The binder covers a surface of its target, a nucleotide-binding domain containing protein from Actinomycetes, where a helix, an exposed strand edge and several loops meet.

Target sequence: LGEGDHVGVVAGPGRTLLVCGSHTAAAGRQLTYACAGRGAPVVVGTDDALADPDATAARLVRDLAGDLSAGGWAALASERERRAEHDTLAHGESVMRAVVGAVAALREQVDVVVTKGGITGAQVARDGLGAVSARVRGQVLPGVSVWDLMTPGGRAVVQVVVPGNVGDDDALDAALAAVGV

Starting sequence of the 92-residue minibinder: MKKFNIFGSSKEKIKALKELIDAYGKKDDKEAKELVKRLRRAMRKVEKDPSKEANYELFSAALELAAEAKVEDPDGDFIFILTDDEEEEEEE

Backbone model:
């Protein structure tokens, strides 16, 4: 008996958004590897988010919507450099409010969402995409889950979740390749 | 088909999560055991302090276990209900 079946390439071309909320060195290496051939992510500024997370979300939306319109692909990441003054609960909450706000504003413009970090993935699904249900499709790679989300309007969105502690440096790249990016 | 209301009432959560653990509990390896441990810990955390963060941690752990269960049984069907149905709790 094998290890079970994994879902291959997720359904055909769709507008895809990557959301990376993790600050870990491992997540940073995975993000760098994944973006090397795909262009730099739009970055959430931690101080900007603390000062005004809603204004920050609006700026993120403008950049991300442009990328989605131009090439059907965009990436959003938290600030990669971790500074001691940014290591507070208020900073973390403000960054996630900006991220979730941007996802919420873009949710009708995306068909596939790839999230790095399981807690980030849950917040994106519930608070960002507004999903009312998630049907488990399986895994595209060991530990990398795929689910079919149902939004309040009945539209389906596919979400691929790369947990924070899963895979080598190329795992996020492999997950993006599996959705056709 | 197994439905899990991960953000619903405590009673509904407990039932759904026990079913998920039972579905995955046939897999006897280290990774399966760690996922079950994570899920049980998250359940206890939500019972003590049902914060928003605790509930997201619970959802993340439950999803990971359900996805592993789906790999083991591809005919399985797992649906998480994500709505907040507090009004239904009050009618009891």
């Amino acid at each position: 008996l094998g290890e079970g079946d994994h879902v291959g390439v997720v359904a055909g071309p769709g507008r895809t958004l990557l959301v990376c909320g993790s600050h870990t060195a491992a997540a940073g290496r995975q993000l760098t590897y994944a973006c090397a051939g795909r262009g730099a992510p739009v970055v959430v500024g931690t101080d900007d988010a603390l000062a005004d997370p809603d204004a920050t979300a609006a700026r993120l939306v403008r950049d991300l919507a442009g990328d989605l319109s131009a090439g059907g692909w965009a990436a959003l990441a938290s600030e990669r450099e971790r500074r001691a003054e940014h290591d507070t609960l208020a900073h973390g909450e403000s960054v996630m409010r900006a991220v979730v706000g941007a996802v919420a504003a873009l949710r009708e413009q995306v068909d596939v969402v790839v999230t790095k970090g399981g807690i980030t993935g849950a917040q994106v699904a519930r608070d960002g995409l507004g999903a009312v249900s998630a049907r488990v499709r399986g895994q595209v790679l060991p530990g990398v889950s795929v689910w079919d989300l149902m939004t309040p309007g009945g539209r389906a969105v596919v979400q691929v979740v790369v947990p924070g502690n899963v895979g080598d440096d190329d795992a996020l790249d492999a997950a993006l390749a599996a959705v056709g990016v | 088909m197994k439905k899990f209301n991960i953000f619903g009432s405590s009673k509904e959560k407990i039932k759904a999560l026990k079913e998920l653990i039972d579905a995955y509990g046939k897999k006897d390896d280290k990774e399966a055991k760690e996922l079950v441990k994570r899920l049980r810990r998250a359940m206890r955390k939500v019972e003590k302090d049902p914060s928003k963060e605790a509930n997201y941690e619970l959802f993340s752990a439950a999803l990971e276990l359900a996805a592993e269960a789906k790999v083991e049984d591809p005919d399985g069907d797992f649906i998480f209900i994500l709505t907040d149905d507090e009004e239904e709790e009050e009618e009891e």

The binder's third helix lies across the target's Gly118, Ala122, Trp147 and Pro163, while its second strand and the following loop pair with the target's backbone from Val132 to Val136. All structures and binding changes here are computed, not measured in the lab. Each step edits the binder and compares it with the parent, the best design so far.

## Step 1: Positions 66 and 67

The edits are alanine 66 to arginine and alanine 67 to valine. Ala66 grazes the target's Val136, and Ala67 rests on its Ser145. The pair is predicted to make the binder far inferior to the parent.

Val67 adds the target's Gln139, but Arg66 finds no steady partner. A charge beside nonpolar Val136 may be costly, or branched valine may suit the helix poorly.

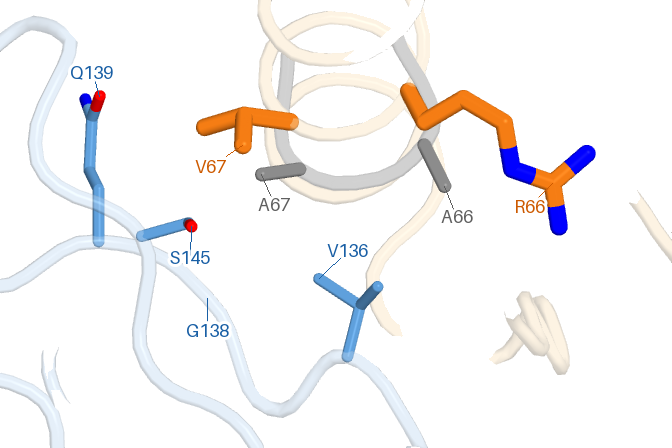
Alanine 66 to arginine and alanine 67 to valine near the target's Val136, Gln139 and Ser145, with old side chains gray, new ones orange and target residues blue. Each close-up shows one of several predicted models, with close polar atoms joined by dashes; the text counts only contacts that most of the models share.

## Step 2: Positions 56 and 59

This step changes tyrosine 56 to glutamate and phenylalanine 59 to serine. Tyr56 meets the target's Ala122, Gln123 and Arg126 and hydrogen-bonds to its Asp127; Phe59 touches its Ala122 and Trp147. Predicted affinity goes down.

Both new residues reach only the target's Ile119, serine faintly. Serine probably leaves too little nonpolar surface against the target.

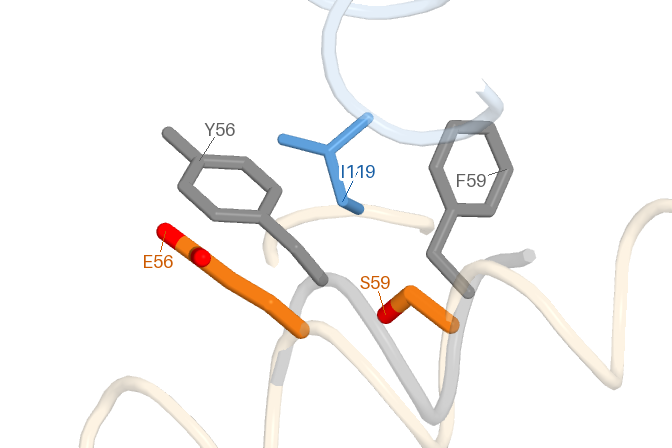
Tyrosine 56 to glutamate and phenylalanine 59 to serine beside the target's Ile119.

## Step 3: Positions 52, 56 and 59

The same aromatic pair is edited, tyrosine 56 to glutamate and phenylalanine 59 to leucine, along with lysine 52 to alanine. Lys52 forms a salt bridge with the target's Asp127. The computed effect on binding is about nil.

The bridge disappears, Glu56 hydrogen-bonds to the backbone of the target's Gly118 and Ile119, and Leu59 lies against both. Comparison with step 2 suggests that position 59 needs hydrophobic bulk but no ring, although position 52 also differs.

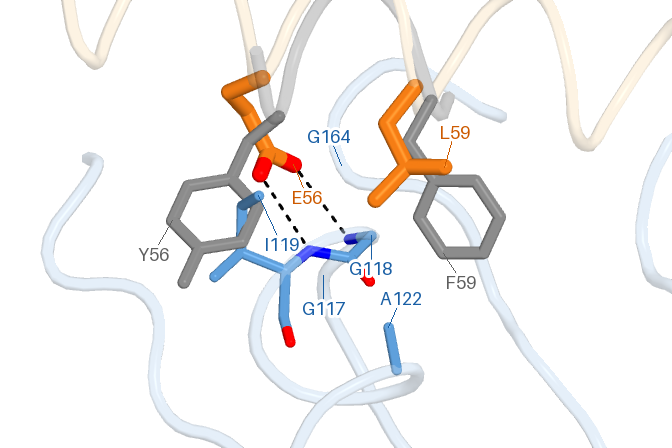
Tyrosine 56 to glutamate and phenylalanine 59 to leucine near the target's Gly118, Ile119 and Ala122.

## Step 4: Positions 57, 71 and 77

The edits are glutamate 57 to aspartate, valine 71 to leucine and aspartate 77 to glycine. The old residues respectively brush the target's Ile119, touch its Gln139 and form a salt bridge with its Arg135. The variant is expected to bind less tightly than the parent.

Leu71 keeps its partner, Asp57 and Gly77 have no steady ones, and the binder shifts. Losing the bridge and loosening the strand with glycine are plausible causes.

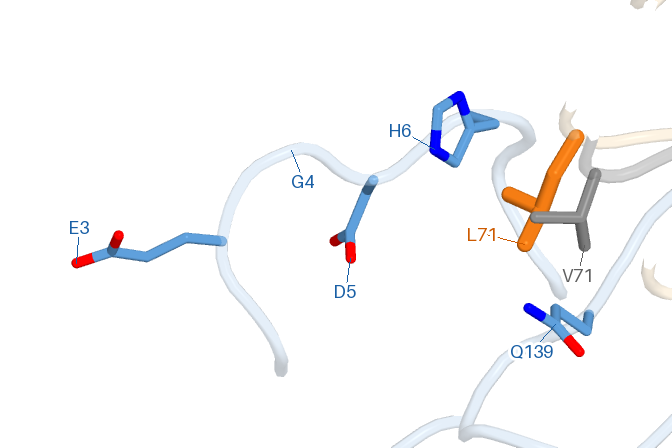
Valine 71 to leucine near the target's Gln139 and its Glu3 to His6.

## Step 5: Positions 7, 68 and 78

This step changes phenylalanine 7 to leucine, glutamate 68 to alanine and phenylalanine 78 to glutamine. Phe7 touches the target's Arg126, Glu68 hydrogen-bonds to its Gln139, and Phe78 meets its Val136 through both backbone and side chain. The binder is expected to hold on less tightly.

Leu7 still reaches the arginine, but Ala68 loses the hydrogen bond and Gln78 keeps only the backbone pairing. Polar glutamine is probably a poor cover for the target's valine.

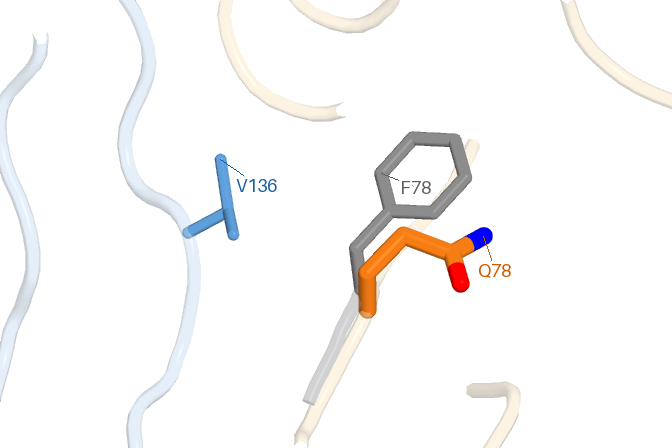
Phenylalanine 78 to glutamine beside the target's Val136.

## Step 6: Positions 52, 66 and 68

The edits are lysine 52 to phenylalanine, alanine 66 to glutamate and glutamate 68 to aspartate. The old residues respectively bridge to the target's Asp127, graze its Val136 and hydrogen-bond to its Gln139. The computation gives much weaker binding.

The binder shifts, Phe52 lands on the target's Ile119, and neither new acid finds a steady partner. Together with step 1, this hints that position 66 dislikes either charge, though neither step isolates it.

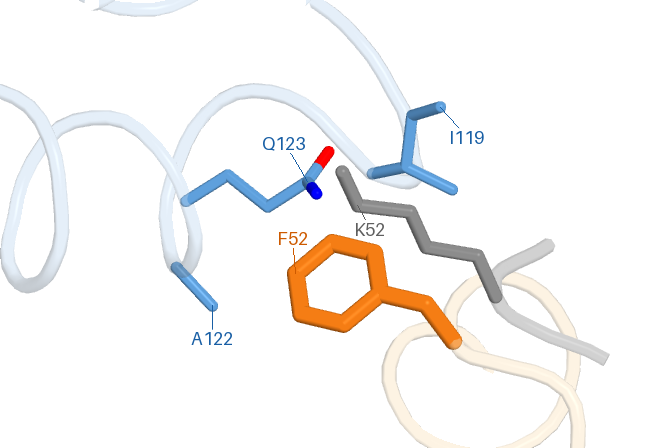
Lysine 52 to phenylalanine near the target's Ile119, Ala122 and Gln123.

## Step 7: Positions 60 and 66

Here the edits are serine 60 to glutamate and alanine 66 to phenylalanine. Ser60 sits against the target's Gly118, and Ala66 skims its Val136. The pair is predicted to make the binder superior to the parent, and both edits are carried forward.

Glu60 hydrogen-bonds to the backbone of the target's Gly118 and Gly164 and touches its Pro163, while Phe66 only skims the valine. Glycines leave their backbone accessible, so a long carboxylate reaching it is the likelier, though unproven, source of the gain. The binder's Tyr56 now rests on the target's Ile119.

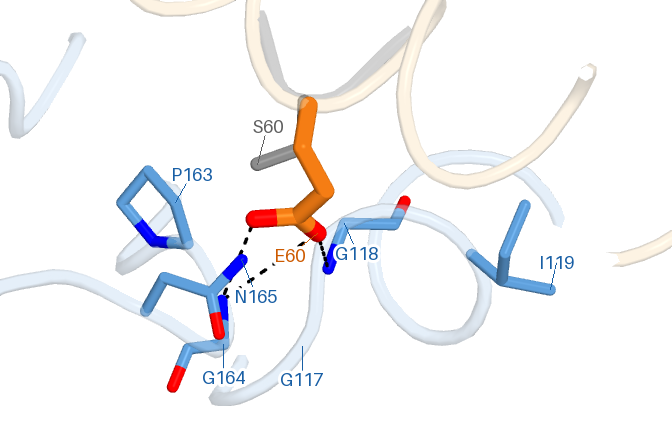
Serine 60 to glutamate among the target's Gly118, Pro163 and Gly164.

## Step 8: Positions 63, 77 and 78

This step changes leucine 63 to isoleucine, aspartate 77 to glutamate and phenylalanine 78 to valine. Leu63 touches the target's Trp147 and Val161, Asp77 bridges to its Arg135, and Phe78 covers its Val136. Modelled affinity falls.

Ile63 retains only the tryptophan, Val78 keeps its contacts, and Glu77 loses the bridge despite having the same charge. Side-chain length may matter at 77, as may the ring at 78.

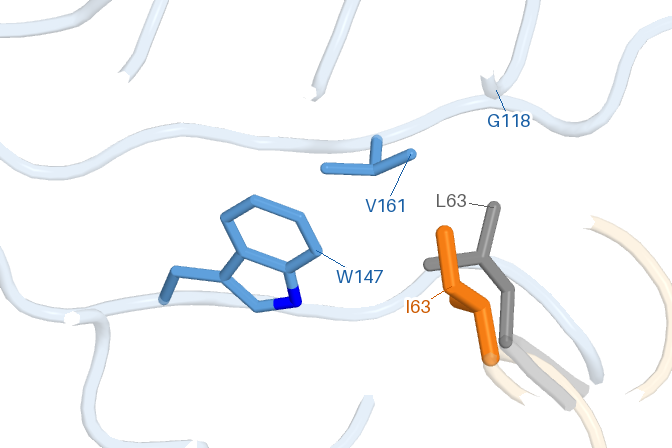
Leucine 63 to isoleucine near the target's Gly118, Trp147 and Val161.

## Step 9: Positions 56, 64 and 81

The edits are tyrosine 56 to glutamate, glutamate 64 to glutamine and isoleucine 81 to aspartate. Tyr56 touches the target's Ile119, Glu64 its Val166, and Ile81 lightly brushes its Val132 and Ser133. The predicted effect on binding is negligible.

Glu56 keeps its partner, Gln64 has no steady one, and Asp81 just reaches the target's Val132. These side chains appear to contribute little.

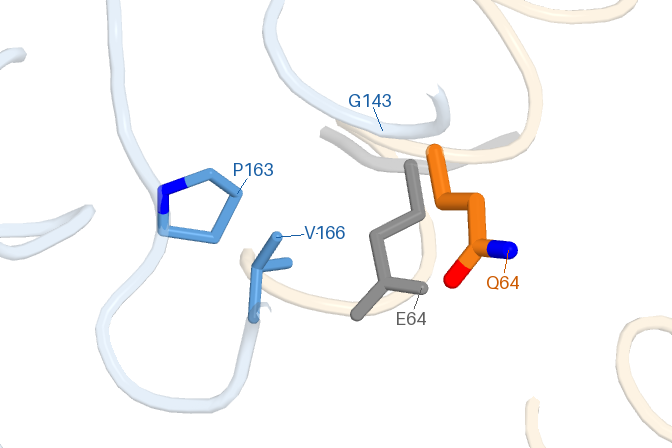
Glutamate 64 to glutamine near the target's Gly143, Pro163 and Val166.

## Step 10: Positions 63 and 64

This step pairs leucine 63 to isoleucine with glutamate 64 to glutamine. Leu63 lies against the target's Trp147 and Val161, and Glu64 against its Val166. By prediction, the variant should bind about as well as the parent.

Ile63 keeps both partners this time, and Gln64 makes only glancing contacts. Either hydrophobic isomer seems acceptable, which points to positions 77 and 78 for the loss in step 8.

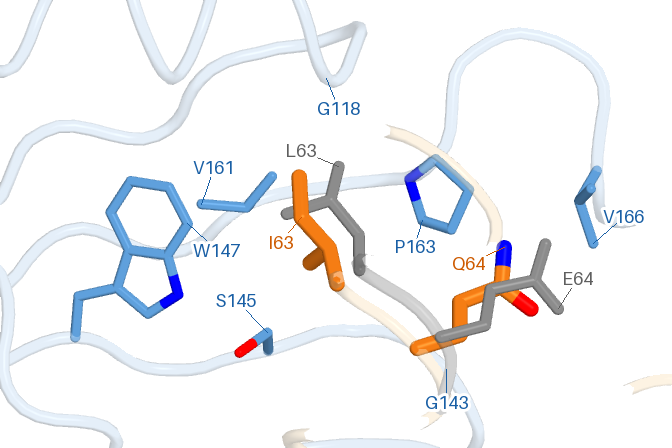
Leucine 63 to isoleucine and glutamate 64 to glutamine near the target's Trp147, Val161, Pro163 and Val166.

## Step 11: Positions 56 and 64

The edits are tyrosine 56 to glutamate and glutamate 64 to glutamine, at residues touching the target's Ile119 and Val166 respectively. The binder is expected to bind about as tightly as before.

Glu56 stays on the isoleucine, and Gln64 brushes the target's Gly143 and Val166. This is step 9 without the edit at 81, so aspartate there appears neutral too.

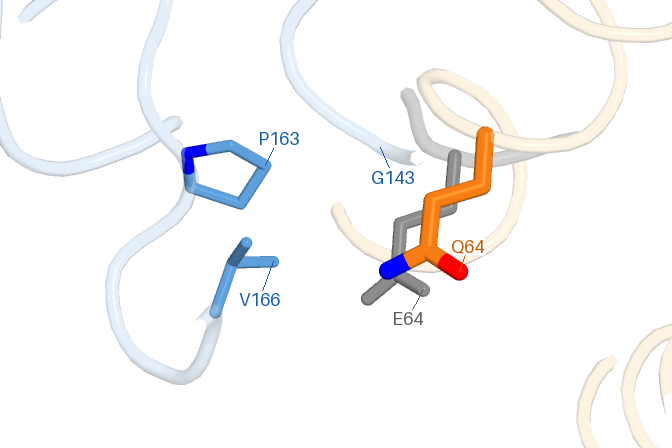
Glutamate 64 to glutamine beside the target's Gly143, Pro163 and Val166.

## Step 12: Positions 60, 80 and 82

This step changes glutamate 60 to glycine, phenylalanine 80 to tyrosine and leucine 82 to methionine. Glu60 hydrogen-bonds to the target's Gly118 and Gly164, Phe80 touches its Val136 and Trp147, and Leu82 nestles among its Ala125, Arg126 and Ala131 to Ser133. Computed binding is far weaker.

Tyr80 preserves its contacts and Met82 extends to the target's Ala134 and Trp147, but Gly60 loses all steady contact. The missing glutamate is the leading suspect, and glycine may also destabilize the helix.

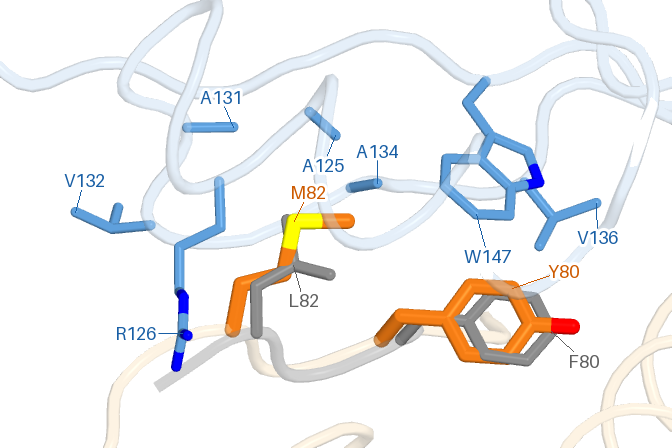
Phenylalanine 80 to tyrosine and leucine 82 to methionine near the target's Ala125, Arg126, Val136 and Trp147.

## Step 13: Positions 7 and 66

The edits are phenylalanine 7 to tyrosine and phenylalanine 66 to tryptophan. Phe7 touches the target's Ala122 and Arg126, and Phe66 grazes its Val136. The pair is predicted to leave the binder inferior to the parent.

Tyr7 keeps the arginine and hydrogen-bonds to the alanine's backbone, while Trp66 has no steady contact. The contacts do not clearly explain the loss, but an added hydrogen bond evidently guarantees no gain.

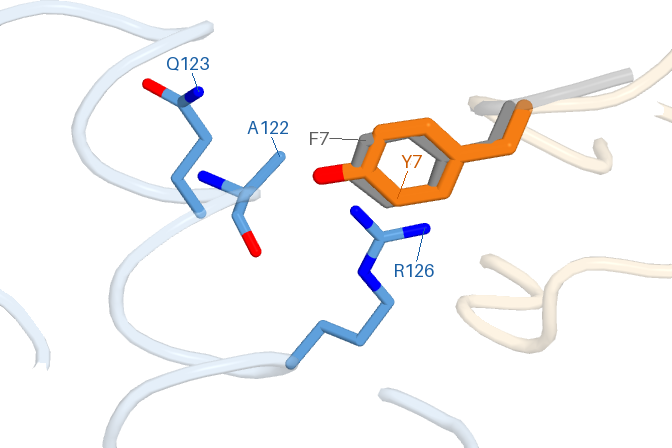
Phenylalanine 7 to tyrosine near the target's Ala122, Gln123 and Arg126.

## Step 14: Positions 56 and 79

This step changes tyrosine 56 to arginine and isoleucine 79 to tryptophan. The old residues touch the target's Ile119 and Arg135 respectively. Predicted affinity holds roughly steady.

Arg56 keeps its partner, and Trp79 spreads along the target's Ser133 to Arg135. The binder's Lys70 approaches that arginine, so repulsion may offset any benefit. Position 56 seems to accept either charge.

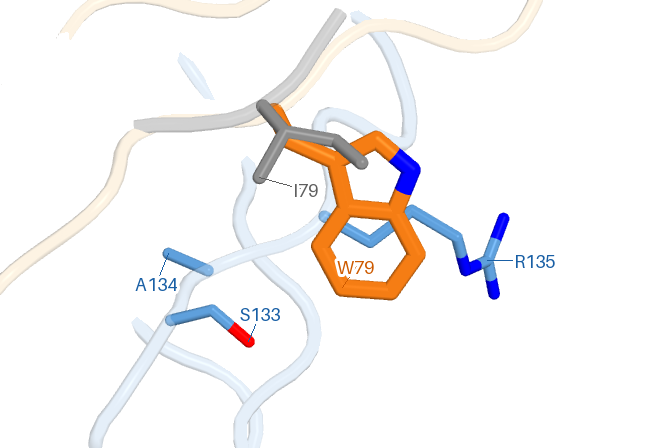
Isoleucine 79 to tryptophan along the target's Ser133, Ala134 and Arg135.

## Step 15: Positions 59, 68 and 71

The edits are phenylalanine 59 to leucine, glutamate 68 to leucine and valine 71 to alanine. Phe59 touches the target's Gly118 and Ala122, while Val71 and, faintly, Glu68 meet its Gln139. The computed effect on binding is favorable, and all three edits enter the parent.

Leu59 lies against the target's Gly118 and Ile119, Leu68 has no steady partner, and Ala71 only grazes the glutamine. The binder's Lys52 gains a salt bridge with the target's Glu93. The helix may sit better, but no single edit can be credited.

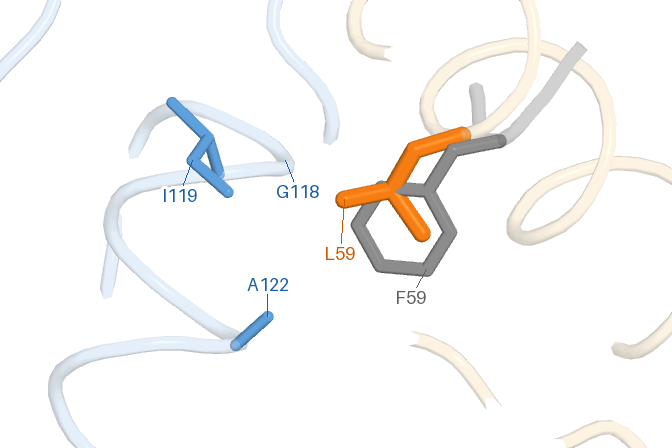
Phenylalanine 59 to leucine near the target's Gly118, Ile119 and Ala122.

## Step 16: Positions 85 and 87

This step changes aspartate 85 to proline and glutamate 87 to proline, in a tail with no steady target contact at either position. The variant is expected to bind about as well as the parent.

Neither proline engages the target, so any stiffening probably misses the interface.

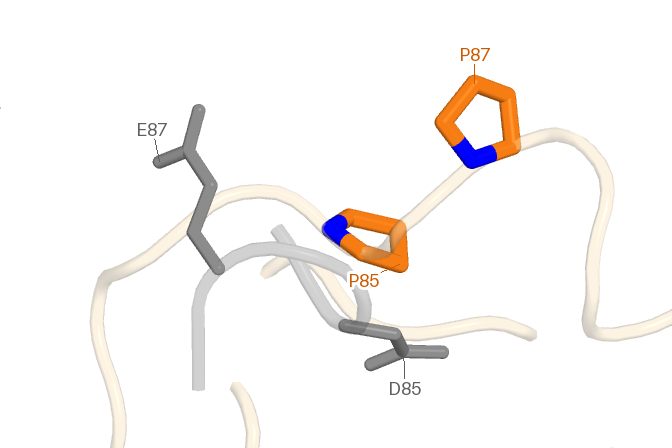
Aspartate 85 to proline and glutamate 87 to proline, with no target residue close enough to draw.

## Step 17: Positions 8, 64 and 83

The edits are glycine 8 to leucine, glutamate 64 to glutamine and threonine 83 to arginine. Gly8 has no steady partner, Glu64 touches the target's Pro163 and Val166, and Thr83 its Val132. The binder is expected to bind less tightly.

Leu8 stays clear, Gln64 makes slight contacts, and Arg83 adds hydrogen bonds to the backbone of the target's Arg126 and Val132. The binder's Lys52 loses its bridge. Since Gln64 was tolerated earlier, likelier causes are a loop that needs its glycine or repulsion between the neighboring arginines.

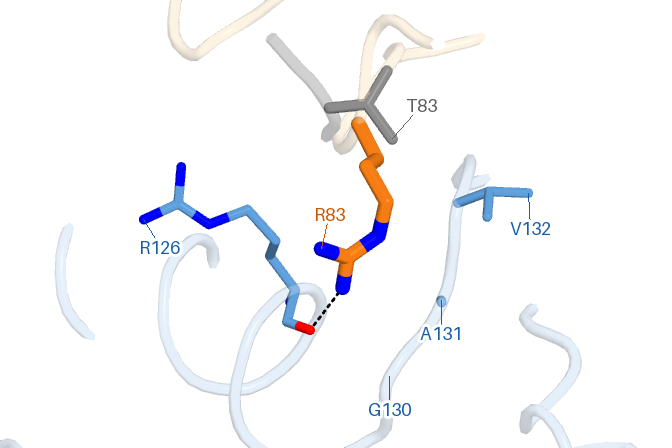
Threonine 83 to arginine near the target's Arg126, Ala131 and Val132.

## Step 18: Positions 56, 67 and 78

This step changes tyrosine 56 to glutamate, alanine 67 to proline and phenylalanine 78 to tyrosine. The old residues touch the target's Ile119, Gly143 and Val136 respectively. Computed binding is essentially unaltered.

Glu56 loosens its contact, Pro67 adds the target's Gln139 and Ser145, and Tyr78 preserves the phenylalanine's contacts. New contacts may balance the binder's Lys52 losing its bridge. Unlike glutamine and valine, tyrosine keeps a ring at 78, which may explain its tolerance.

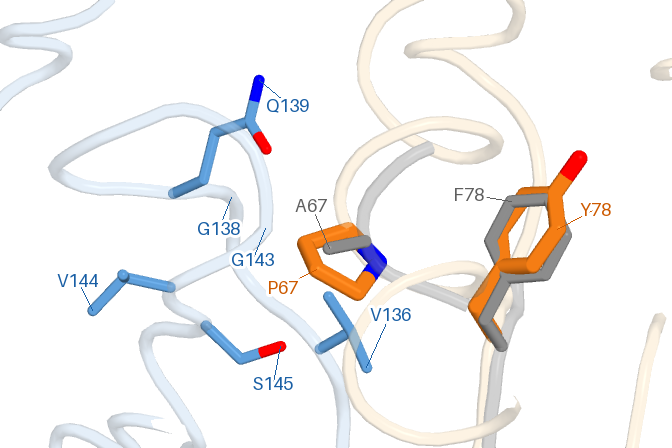
Alanine 67 to proline and phenylalanine 78 to tyrosine near the target's Val136, Gln139, Gly143 and Ser145.

## The resulting design

The best design overall comes from step 15 and carries Leu59, Glu60, Phe66, Leu68 and Ala71. Its interface is modelled with confidence, and it is predicted to bind far better than the starting design.

Final sequence: MKKFNIFGSSKEKIKALKELIDAYGKKDDKEAKELVKRLRRAMRKVEKDPSKEANYELLEAALELFALAKAEDPDGDFIFILTDDEEEEEEE

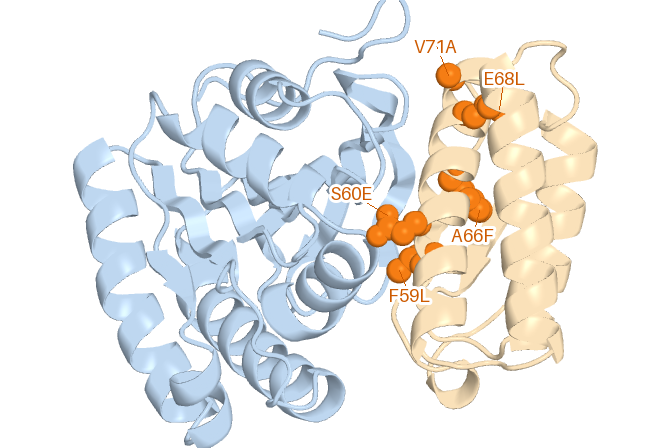
The final complex, with the target pale blue, the binder pale orange and side chains that differ from the start as orange spheres.

The predictions favor a binder whose positions 78, 80 and 82 pair with the target's strand edge. They favor rings at 78 and 80 over the target's Val136, leucine at 82 beside its Ala125, aspartate at 77 facing its Arg135, and phenylalanine at 7 against its Arg126.

On the binder's helix, they favor glutamate at 60 reaching the backbone of the target's Gly118 and Gly164, flanked by aliphatic side chains at 59 and 63 against its Ile119 and Trp147. Binder positions 56, 64, 79, 81, 85 and 87 appear permissive.

Because edits came in groups, the warnings are inferences. The predictions argue against charge at binder position 66, serine at 59, glycine at 60, and replacing Asp77 or the ring at 78.